Substitutions in an antibody Fv against a Bacillales IDEAL domain-containing protein

The starting design is an antibody Fv whose VH and VL chains sit across a mostly helical surface of the target, an IDEAL domain-containing protein from Bacillales. All structures and effects described here come from computational prediction, not measurement.

Target: MRKEKRGDRVVTMEDVIRAYKCRDPEERIPVLRLELDYELALLYEAMRSQNYIQKQKCLQRLWELRRELLMLEEL

Starting design: VH: QVQLQQWGAGLLKPSETLSLTCAVYGGSITGHFWSWIRQPPGKGLEWIGEINYSGAKSYNPSLKSRVTMSVDTSKNQFSLKVSSVTAADTAVYFCARLTVSEDGKAVWGKGTTVTVSS VL: QSVLTQPPSASGTPGQRVSISCSGSSSNIGIDGVWWYQQLPGTAPKLLIFFNDGRPSGVPDRFSGSKSGTSASLAISGLRSEDEADYYCAAFDNSLLAWVFGTGTKVTVL

Predicted structure:
């Protein structure tokens, strides 16, 4: 009788992030706050450089991240 | 460019469960909220709920007790179930990303007509 | 009770300007602003305006939006026969944690 150790598939960084984000609100919220900080920095640069297309994209992403945070903190 | 394809049973009897699936093509399901919206014949739009890839979700308060949404990131799909249907659930059901993404566009499925017999 | 209220109809002749109002509250339009959707007969809705005045790629600039406090307006300048459709405002309500759609406005082109 042989217990076969399953070989690991190649795990990408997106696989890790997806698994982390889907596991537990307490684990997602710190990552989400970092994503908010990143988008705020991009927004600042877009406003300073008058890049209106990038500004709109940053505002949209920030708005979606804020809604996710509200939903997770509601729990 | 992102496109949505939706499917599910279109004819139900009262008390059955409506089950619809929406597949996302030409883009990733991750990073966005995905919605279901319905429209009874001759009536306005009613938002049912939204879900993102991490499982964050919100439902229309008037439907919340009967609605379940899920996401399958490996298939790039999200789904809707509405339990205990009645004739009042007769509508066209749409899946959608309601606001713009990086491509500058929102996207809607073509709709699935659902009829609940009286 | 609809959370977002619109006039049931509006009309104009080709070339004219038509405006559609949307009345919301401090928990929705007042915080996150308004989206506008066009629904041509027999089709799925299409986004015209996001975040009060943003136009998605491919939407002509004769469609414009504005917001004042808890109310919003969609304007269609240079009205064309293909603009005959139903128009819905929408907003995310931060108290309900839900999207709400307006009651809808049928635009008729005379």
């Amino acid at each position: 009788m042989r217990k076969e150790k399953r070989g690991d598939r190649v795990v990408t960084m997106e696989d890790v992030i997806r698994a982390y984000k889907c596991r537990d609100p307490e684990e997602r919220i710190p990552v989400l706050r970092l994503e908010l900080d990143y988008e705020l920095a991009l927004l600042y640069e877009a406003m300073r450089s008058q890049n209106y297309i990038q500004k709109q994209k940053c505002l949209q992403r920030l708005w979606e991240l804020r809604r996710e945070l509200l939903m997770l903190e509601e729990l | 460019q992102v496109q949505l394809q939706q499917w599910g049973a279109g004819l139900l009897k009262p008390s059955e469960t409506l089950s619809l699936t929406c597949a996302v093509y030409g883009g990733s399901i991750t990073g966005h909220f995905w919605s279901w919206i319905r429209q009874p014949p001759g009536k306005g739009l009613e938002w049912i709920g939204e879900i993102n890839y991490s499982g964050a979700k919100s439902y229309n308060p008037s439907l919340k007790s009967r609605v379940t949404m899920s996401v399958d990131t490996s298939k790039n799909q999200f789904s809707l179930k509405v339990s205990s249907v009645t004739a009042a659930d007769t509508a066209v059901y749409f899946c959608a990303r309601l606001t713009v993404s990086e491509d500058g566009k929102a996207v809607w499925g073509k709709g699935t007509t659902v009829t609940v017999s009286s | 009770q609809s959370v977002l209220t619109q006039p049931p109809s509006a009309s104009g002749t080709p070339g004219q300007r038509v405006s559609i109002s949307c009345s919301g509250s401090s928990s929705n339009i007042g915080i996150d602003g308004v989206w506008w959707y066009q629904q041509l007969p027999g089709t799925a809705p299409k986004l015209l305006i996001f975040f009060n005045d943003g136009r998605p790629s491919g939407v002509p600039d004769r469609f414009s939006g504005s917001k004042s406090g808890t109310s919003a307006s969609l304007a269609i300048s240079g009205l064309r026969s293909e603009d005959e459709a139903d128009y819905y405002c929408a907003a995310f309500d931060n108290s309900l944690l839900a999207w709400v759609f307006g009651t809808g406005t049928k635009v008729t082109v005379l």

Numbering is sequential along each chain. VH Phe33 rests on target Arg67, Glu68 and Met71, while VH Glu50 and Glu102 form salt bridges with target Arg67 and Arg61, respectively. VL Trp35, Phe51, Phe92 and Trp99 gather around target Trp63, and VL Asp32 hydrogen bonds to it while pairing with target Arg66. This design is the current lead until a variant improves on it.

Problem: After VH F33Y + VL F51R, how well does the Fv bind?

Solution: Far less well than before, by prediction. VH Phe33 gains a hydroxyl, and the VL Phe51 ring on target Trp63 gives way to a positive charge. The variant has no reliable placement, so its contacts cannot say which substitution hurts.

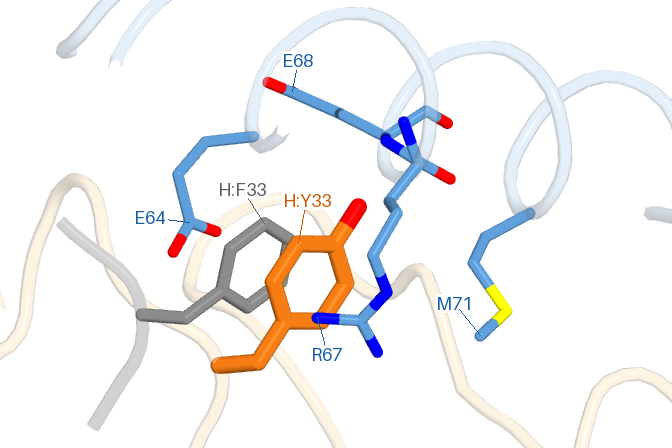
VH F33Y is shown with the old side chain gray, the new one orange, and target Glu64, Arg67, Glu68 and Met71 blue. In every panel, a dashed line is a polar contact in that particular model; the description keeps to bonds found in a majority of the models.

Problem: Following VL F92L + N94D, how does the variant compare with the current lead?

Solution: It is predicted to bind far worse. VL Phe92 spans target Trp63, Arg67 and Met71, and VL Asn94 hydrogen bonds to target Arg66. Leucine may cover that patch poorly, but the new arrangement is uncertain and neither substitution is isolated.

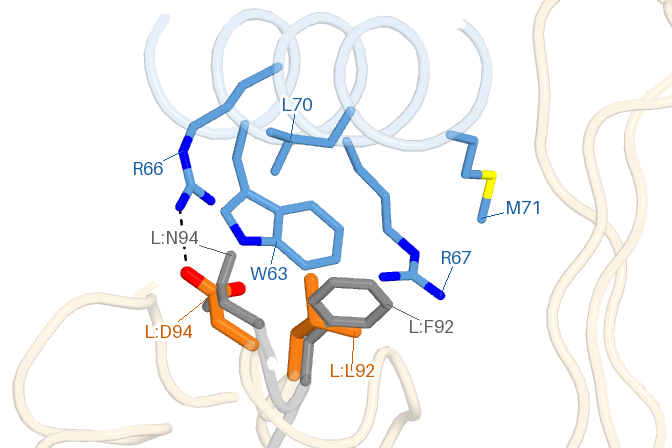
VL F92L + N94D appears with target Trp63, Arg66, Arg67, Leu70 and Met71.

Problem: What is the expected effect of VH S54G + VL L97I?

Solution: It is expected to diminish binding. Glycine removes the VH Ser54 hydroxyl, a hydrogen-bond partner for target Glu68, and isoleucine branches differently from VL Leu97, which lies on target Leu70 and Glu74. Either could matter, as the new geometry is unresolved.

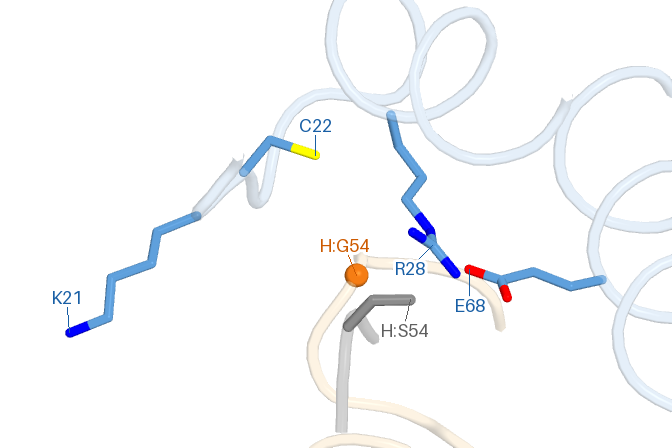
VH S54G appears with target Lys21, Cys22, Arg28 and Glu68.

Problem: What is the consequence of VL F92D?

Solution: Probably reduced binding, though this prediction carries some doubt. A small charged group replaces the ring against target Trp63, Arg67 and Met71. No dependable structure emerges, but lost nonpolar packing plausibly outweighs any attraction to the arginine.

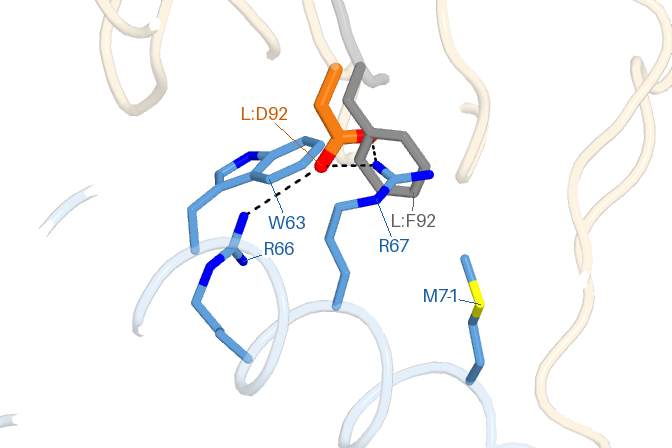
VL F92D is drawn with target Trp63, Arg66, Arg67 and Met71.

Problem: What is the likely effect of VH N52P + V100L?

Solution: A large loss in predicted binding. VH Asn52 hydrogen bonds to target Glu68, whereas VH Val100 only grazes target Gln60. Proline lacks the side-chain amide and may distort the loop, although the variant is too uncertainly placed to confirm this.

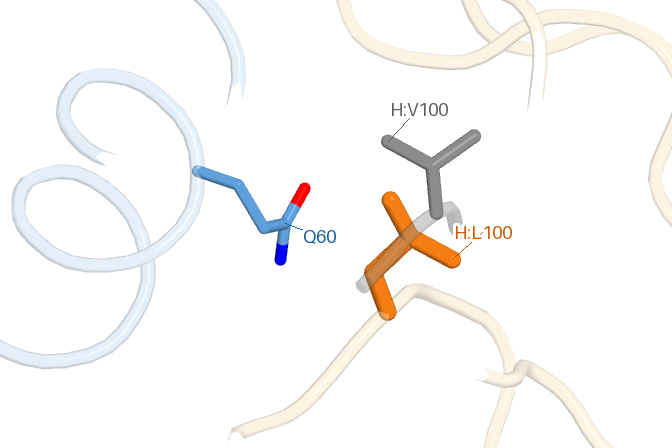
VH V100L is drawn with target Gln60.

Problem: After VH F33Y alone, how well does the Fv bind?

Solution: Less well than before, as modelled. The new contacts are unclear, but the site against target Arg67, Glu68 and Met71 may have no room for a hydroxyl. The steeper fall alongside VL F51R suggests that the arginine adds its own penalty.

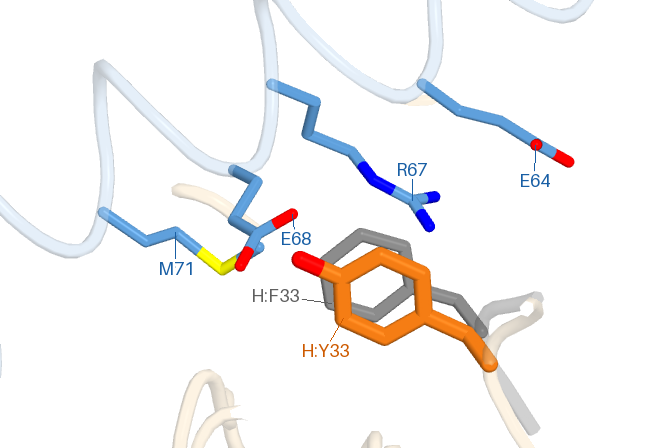
VH F33Y appears with target Glu64, Arg67, Glu68 and Met71.

Problem: How does VH S58M compare with the current lead?

Solution: It is predicted to bind worse. Small VH Ser58 already touches target Met71, so methionine may crowd the site. Without a trustworthy placement, that remains an inference.

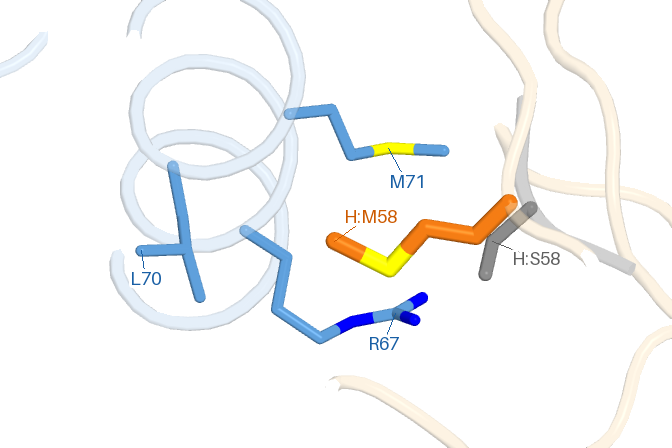
VH S58M is shown with target Arg67, Leu70 and Met71.

Problem: What should we expect from VH F33Q + T99L?

Solution: It is expected to diminish binding. Flexible, polar glutamine replaces the VH Phe33 ring, and bulkier leucine replaces VH Thr99 against target Gln60. The complex is poorly defined, leaving each substitution's share unknown.

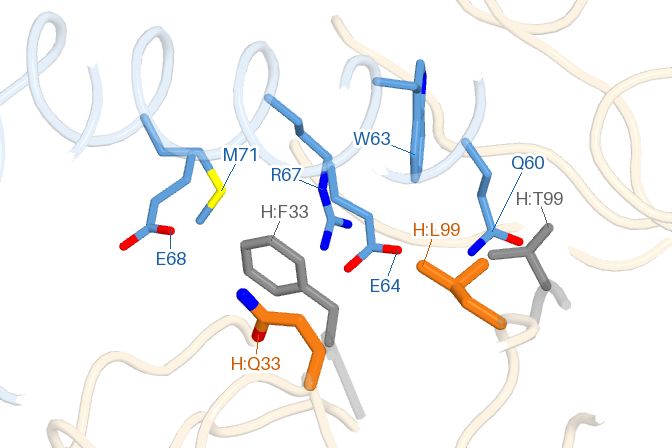
VH F33Q + T99L appears with target Gln60, Trp63, Glu64, Arg67, Glu68 and Met71.

Problem: What is the consequence of VH H32Y + F33N?

Solution: Reduced predicted binding. VH His32 has no consistent target contact, so losing the packing of VH Phe33 is the more natural suspect. No clear arrangement emerges, however, and the tyrosine could contribute.

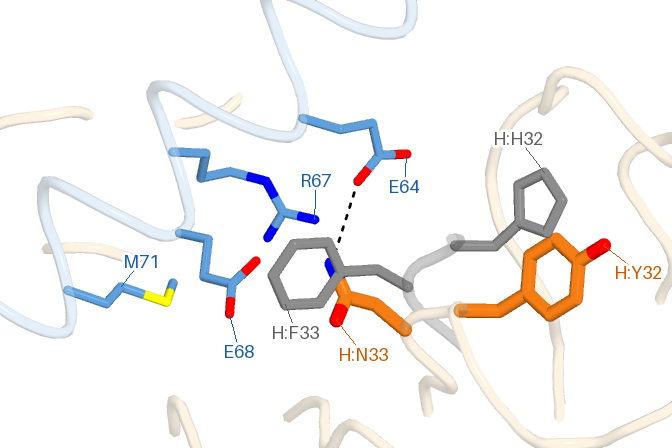
VH H32Y + F33N is drawn with target Glu64, Arg67, Glu68 and Met71.

Problem: What is the likely effect of VL G54Y?

Solution: A gain in predicted binding. VL Gly54 only brushes target Gln56, whereas tyrosine lies against both Gln56 and target Tyr52, apparently covering unused surface. Elsewhere, VH Tyr53 gains a hydrogen bond to target Arg28. This variant becomes the current lead.

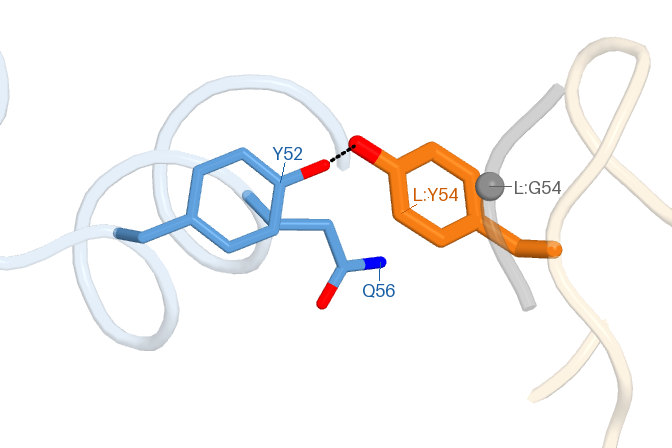
VL G54Y appears with target Tyr52 and Gln56.

Problem: After VH S54Y + A56L, how well does the Fv bind?

Solution: Better than before, by prediction. In the current lead, VH Ser54 touches target Arg28 and hydrogen bonds to target Glu68. Tyrosine keeps a bond to Glu68 while resting against it and target Arg23. VH Leu56 meets target Glu68, Met71 and Leu72 just as alanine does, perhaps more snugly. The pair prevails although VH Asn52 loses its bond to target Glu68, VH Phe33 leaves target Arg67, and VH Glu50 leaves target Met71. Both substitutions carry forward.

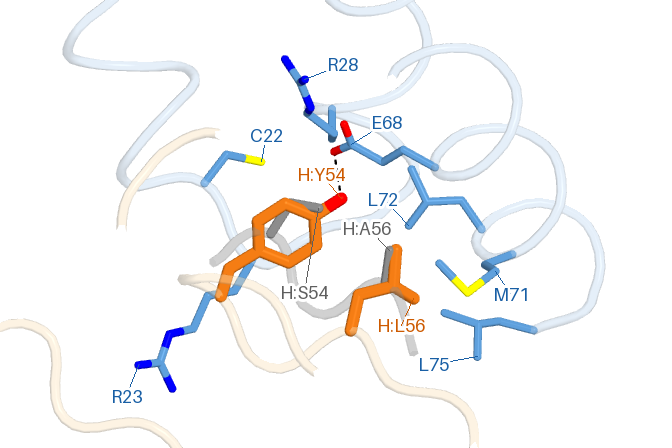
VH S54Y + A56L is shown with target Cys22, Arg23, Arg28, Glu68, Met71, Leu72 and Leu75.

Problem: How does VH F33R + Y53P compare with the current lead?

Solution: It is predicted to bind far worse. VH Phe33 lies on target Glu68 and Met71. Arginine instead meets target Trp63, Glu64 and Arg67, forming a salt bridge with Glu64 but risking repulsion from Arg67. Proline forfeits the packing and backbone hydrogen bond that target Tyr20 offers VH Tyr53. The Fv shifts, VH Leu56 leaves target Glu68 and Leu72, and VH Thr99 loses a hydrogen bond to target Gln60. The new salt bridge apparently cannot pay for this disruption.

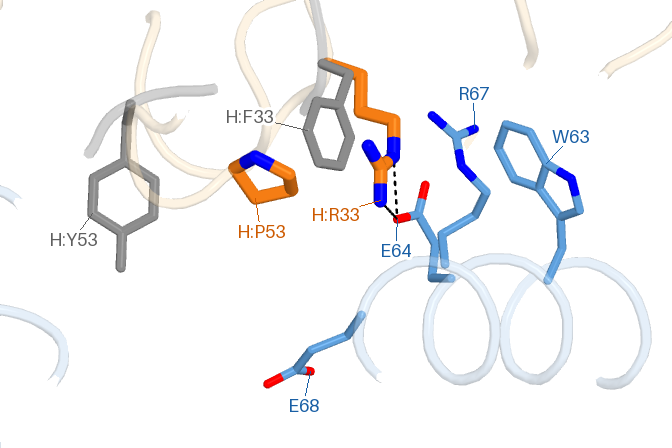
VH F33R + Y53P appears with target Trp63, Glu64, Arg67 and Glu68, the old binder overlaid on the new pose.

Problem: What is the expected effect of VL F51I + N94D?

Solution: It is expected to enhance binding. VL Phe51 rests on target Leu59, Gln60 and Trp63, which isoleucine scarcely reaches, and VH Thr99 and VL Asp32 stop packing against Trp63. However, VL Asp94 turns the hydrogen bond with target Arg66 into a salt bridge and touches target Leu70. That pairing plausibly drives the gain, which would implicate leucine in the earlier VL F92L + N94D, but no variant isolates it. Both substitutions join the current lead.

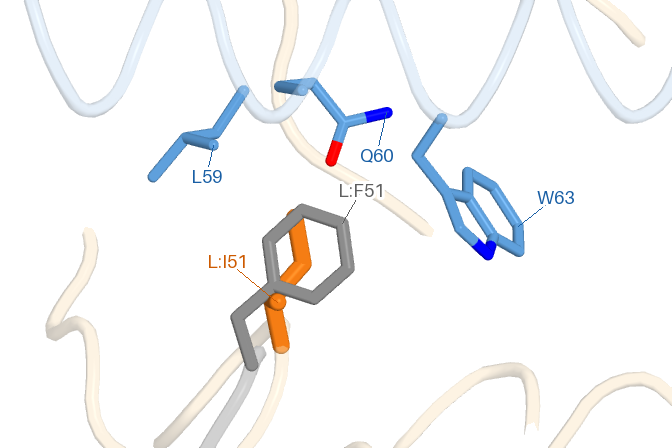
VL F51I is drawn with target Leu59, Gln60 and Trp63.

Problem: What is the consequence of VH E50L + VL D94Y?

Solution: Greatly reduced predicted binding. The salt bridges to target Arg67 and Arg66 disappear, leaving VH Leu50 on target Met71 and VL Tyr94 on target Leu70. Target Trp63 gains packing from VL Asp32 and Ile51, but loses its hydrogen bond to Asp32 and its contact with VL Trp99. Packing seems a poor replacement for charge pairing here.

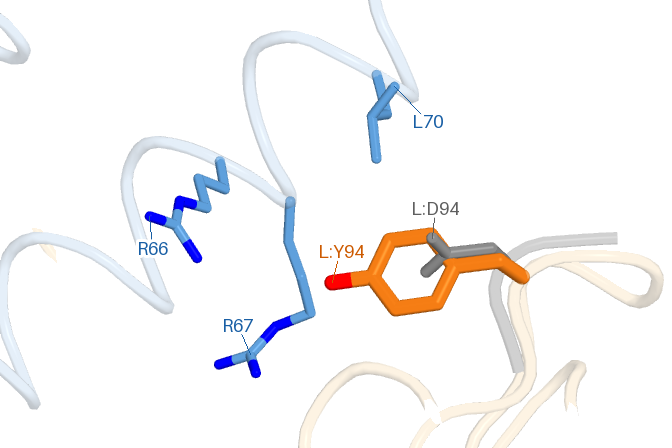
VL D94Y appears with target Arg66, Arg67 and Leu70.

Problem: What is the likely effect of VH Y54S + T99G?

Solution: A loss in predicted binding. VH Tyr54 covers target Cys22, Arg28 and Glu68 and hydrogen bonds to the last, while serine touches only target Arg23. Glycine gives up the hydrogen bond and packing of VH Thr99 at target Gln60. New bonds from VH Gly31 to target Arg61 and VH His32 to target Glu64 apparently do not compensate.

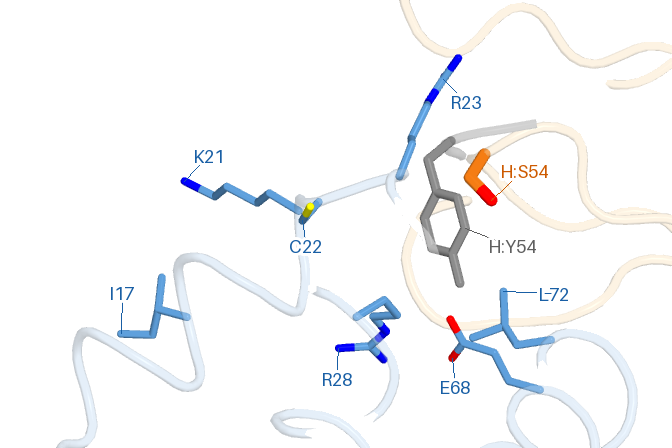
VH Y54S is shown with target Ile17, Lys21, Cys22, Arg23, Arg28, Glu68 and Leu72.

Problem: After VH T99G + E102D, how well does the Fv bind?

Solution: Less well than before, as modelled. Glycine again makes only faint contact with target Gln60. Aspartate keeps the charge of VH Glu102 but loses its salt bridge to target Arg61, presumably because it is shorter. VL Asp32 also loses its bond to target Trp63. Either substitution could be responsible.

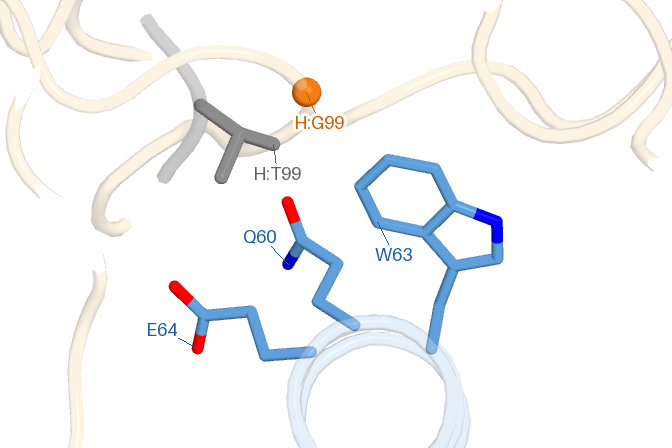
VH T99G is drawn with target Gln60, Trp63 and Glu64.

The best design overall carries VH S54Y + A56L and VL F51I + G54Y + N94D. It is predicted to bind far better than the start, with moderate confidence in the modelled interface.

Final design: VH: QVQLQQWGAGLLKPSETLSLTCAVYGGSITGHFWSWIRQPPGKGLEWIGEINYYGLKSYNPSLKSRVTMSVDTSKNQFSLKVSSVTAADTAVYFCARLTVSEDGKAVWGKGTTVTVSS VL: QSVLTQPPSASGTPGQRVSISCSGSSSNIGIDGVWWYQQLPGTAPKLLIFINDYRPSGVPDRFSGSKSGTSASLAISGLRSEDEADYYCAAFDDSLLAWVFGTGTKVTVL

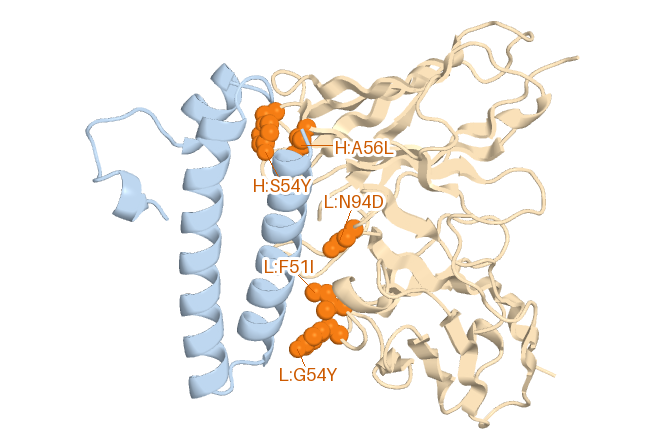
The final complex shows the target in pale blue, the binder in pale orange, and side chains that differ from the start as orange spheres.

What does this target want from a binder? The predictions favor acidic side chains facing its arginines: VH Glu50 at Arg67, VH Glu102 at Arg61, and VL Asp32 and Asp94 at Arg66. They favor an aromatic core, with VH Phe33 on target Glu68 and Met71, VL Phe92 on target Arg67, and VL Trp35 and Trp99 on target Trp63, although VL position 51 can accept isoleucine. Around that core they favor VL Tyr54 on target Gln56 and Leu59, VH Tyr54 and Thr99 hydrogen bonding to target Glu68 and Gln60, and VH Leu56 and VL Leu97 along the target's largely nonpolar C-terminal end.

The predictions disfavor replacing VH Phe33, even with tyrosine, enlarging VH Ser58 to methionine, and probably removing the VL Phe92 ring. With less certainty, since these substitutions come paired with others, they also disfavor neutralizing or shortening the salt-bridging acids, proline at VH 52 or 53, glycine at VH 54 or 99, and arginine at VL 51.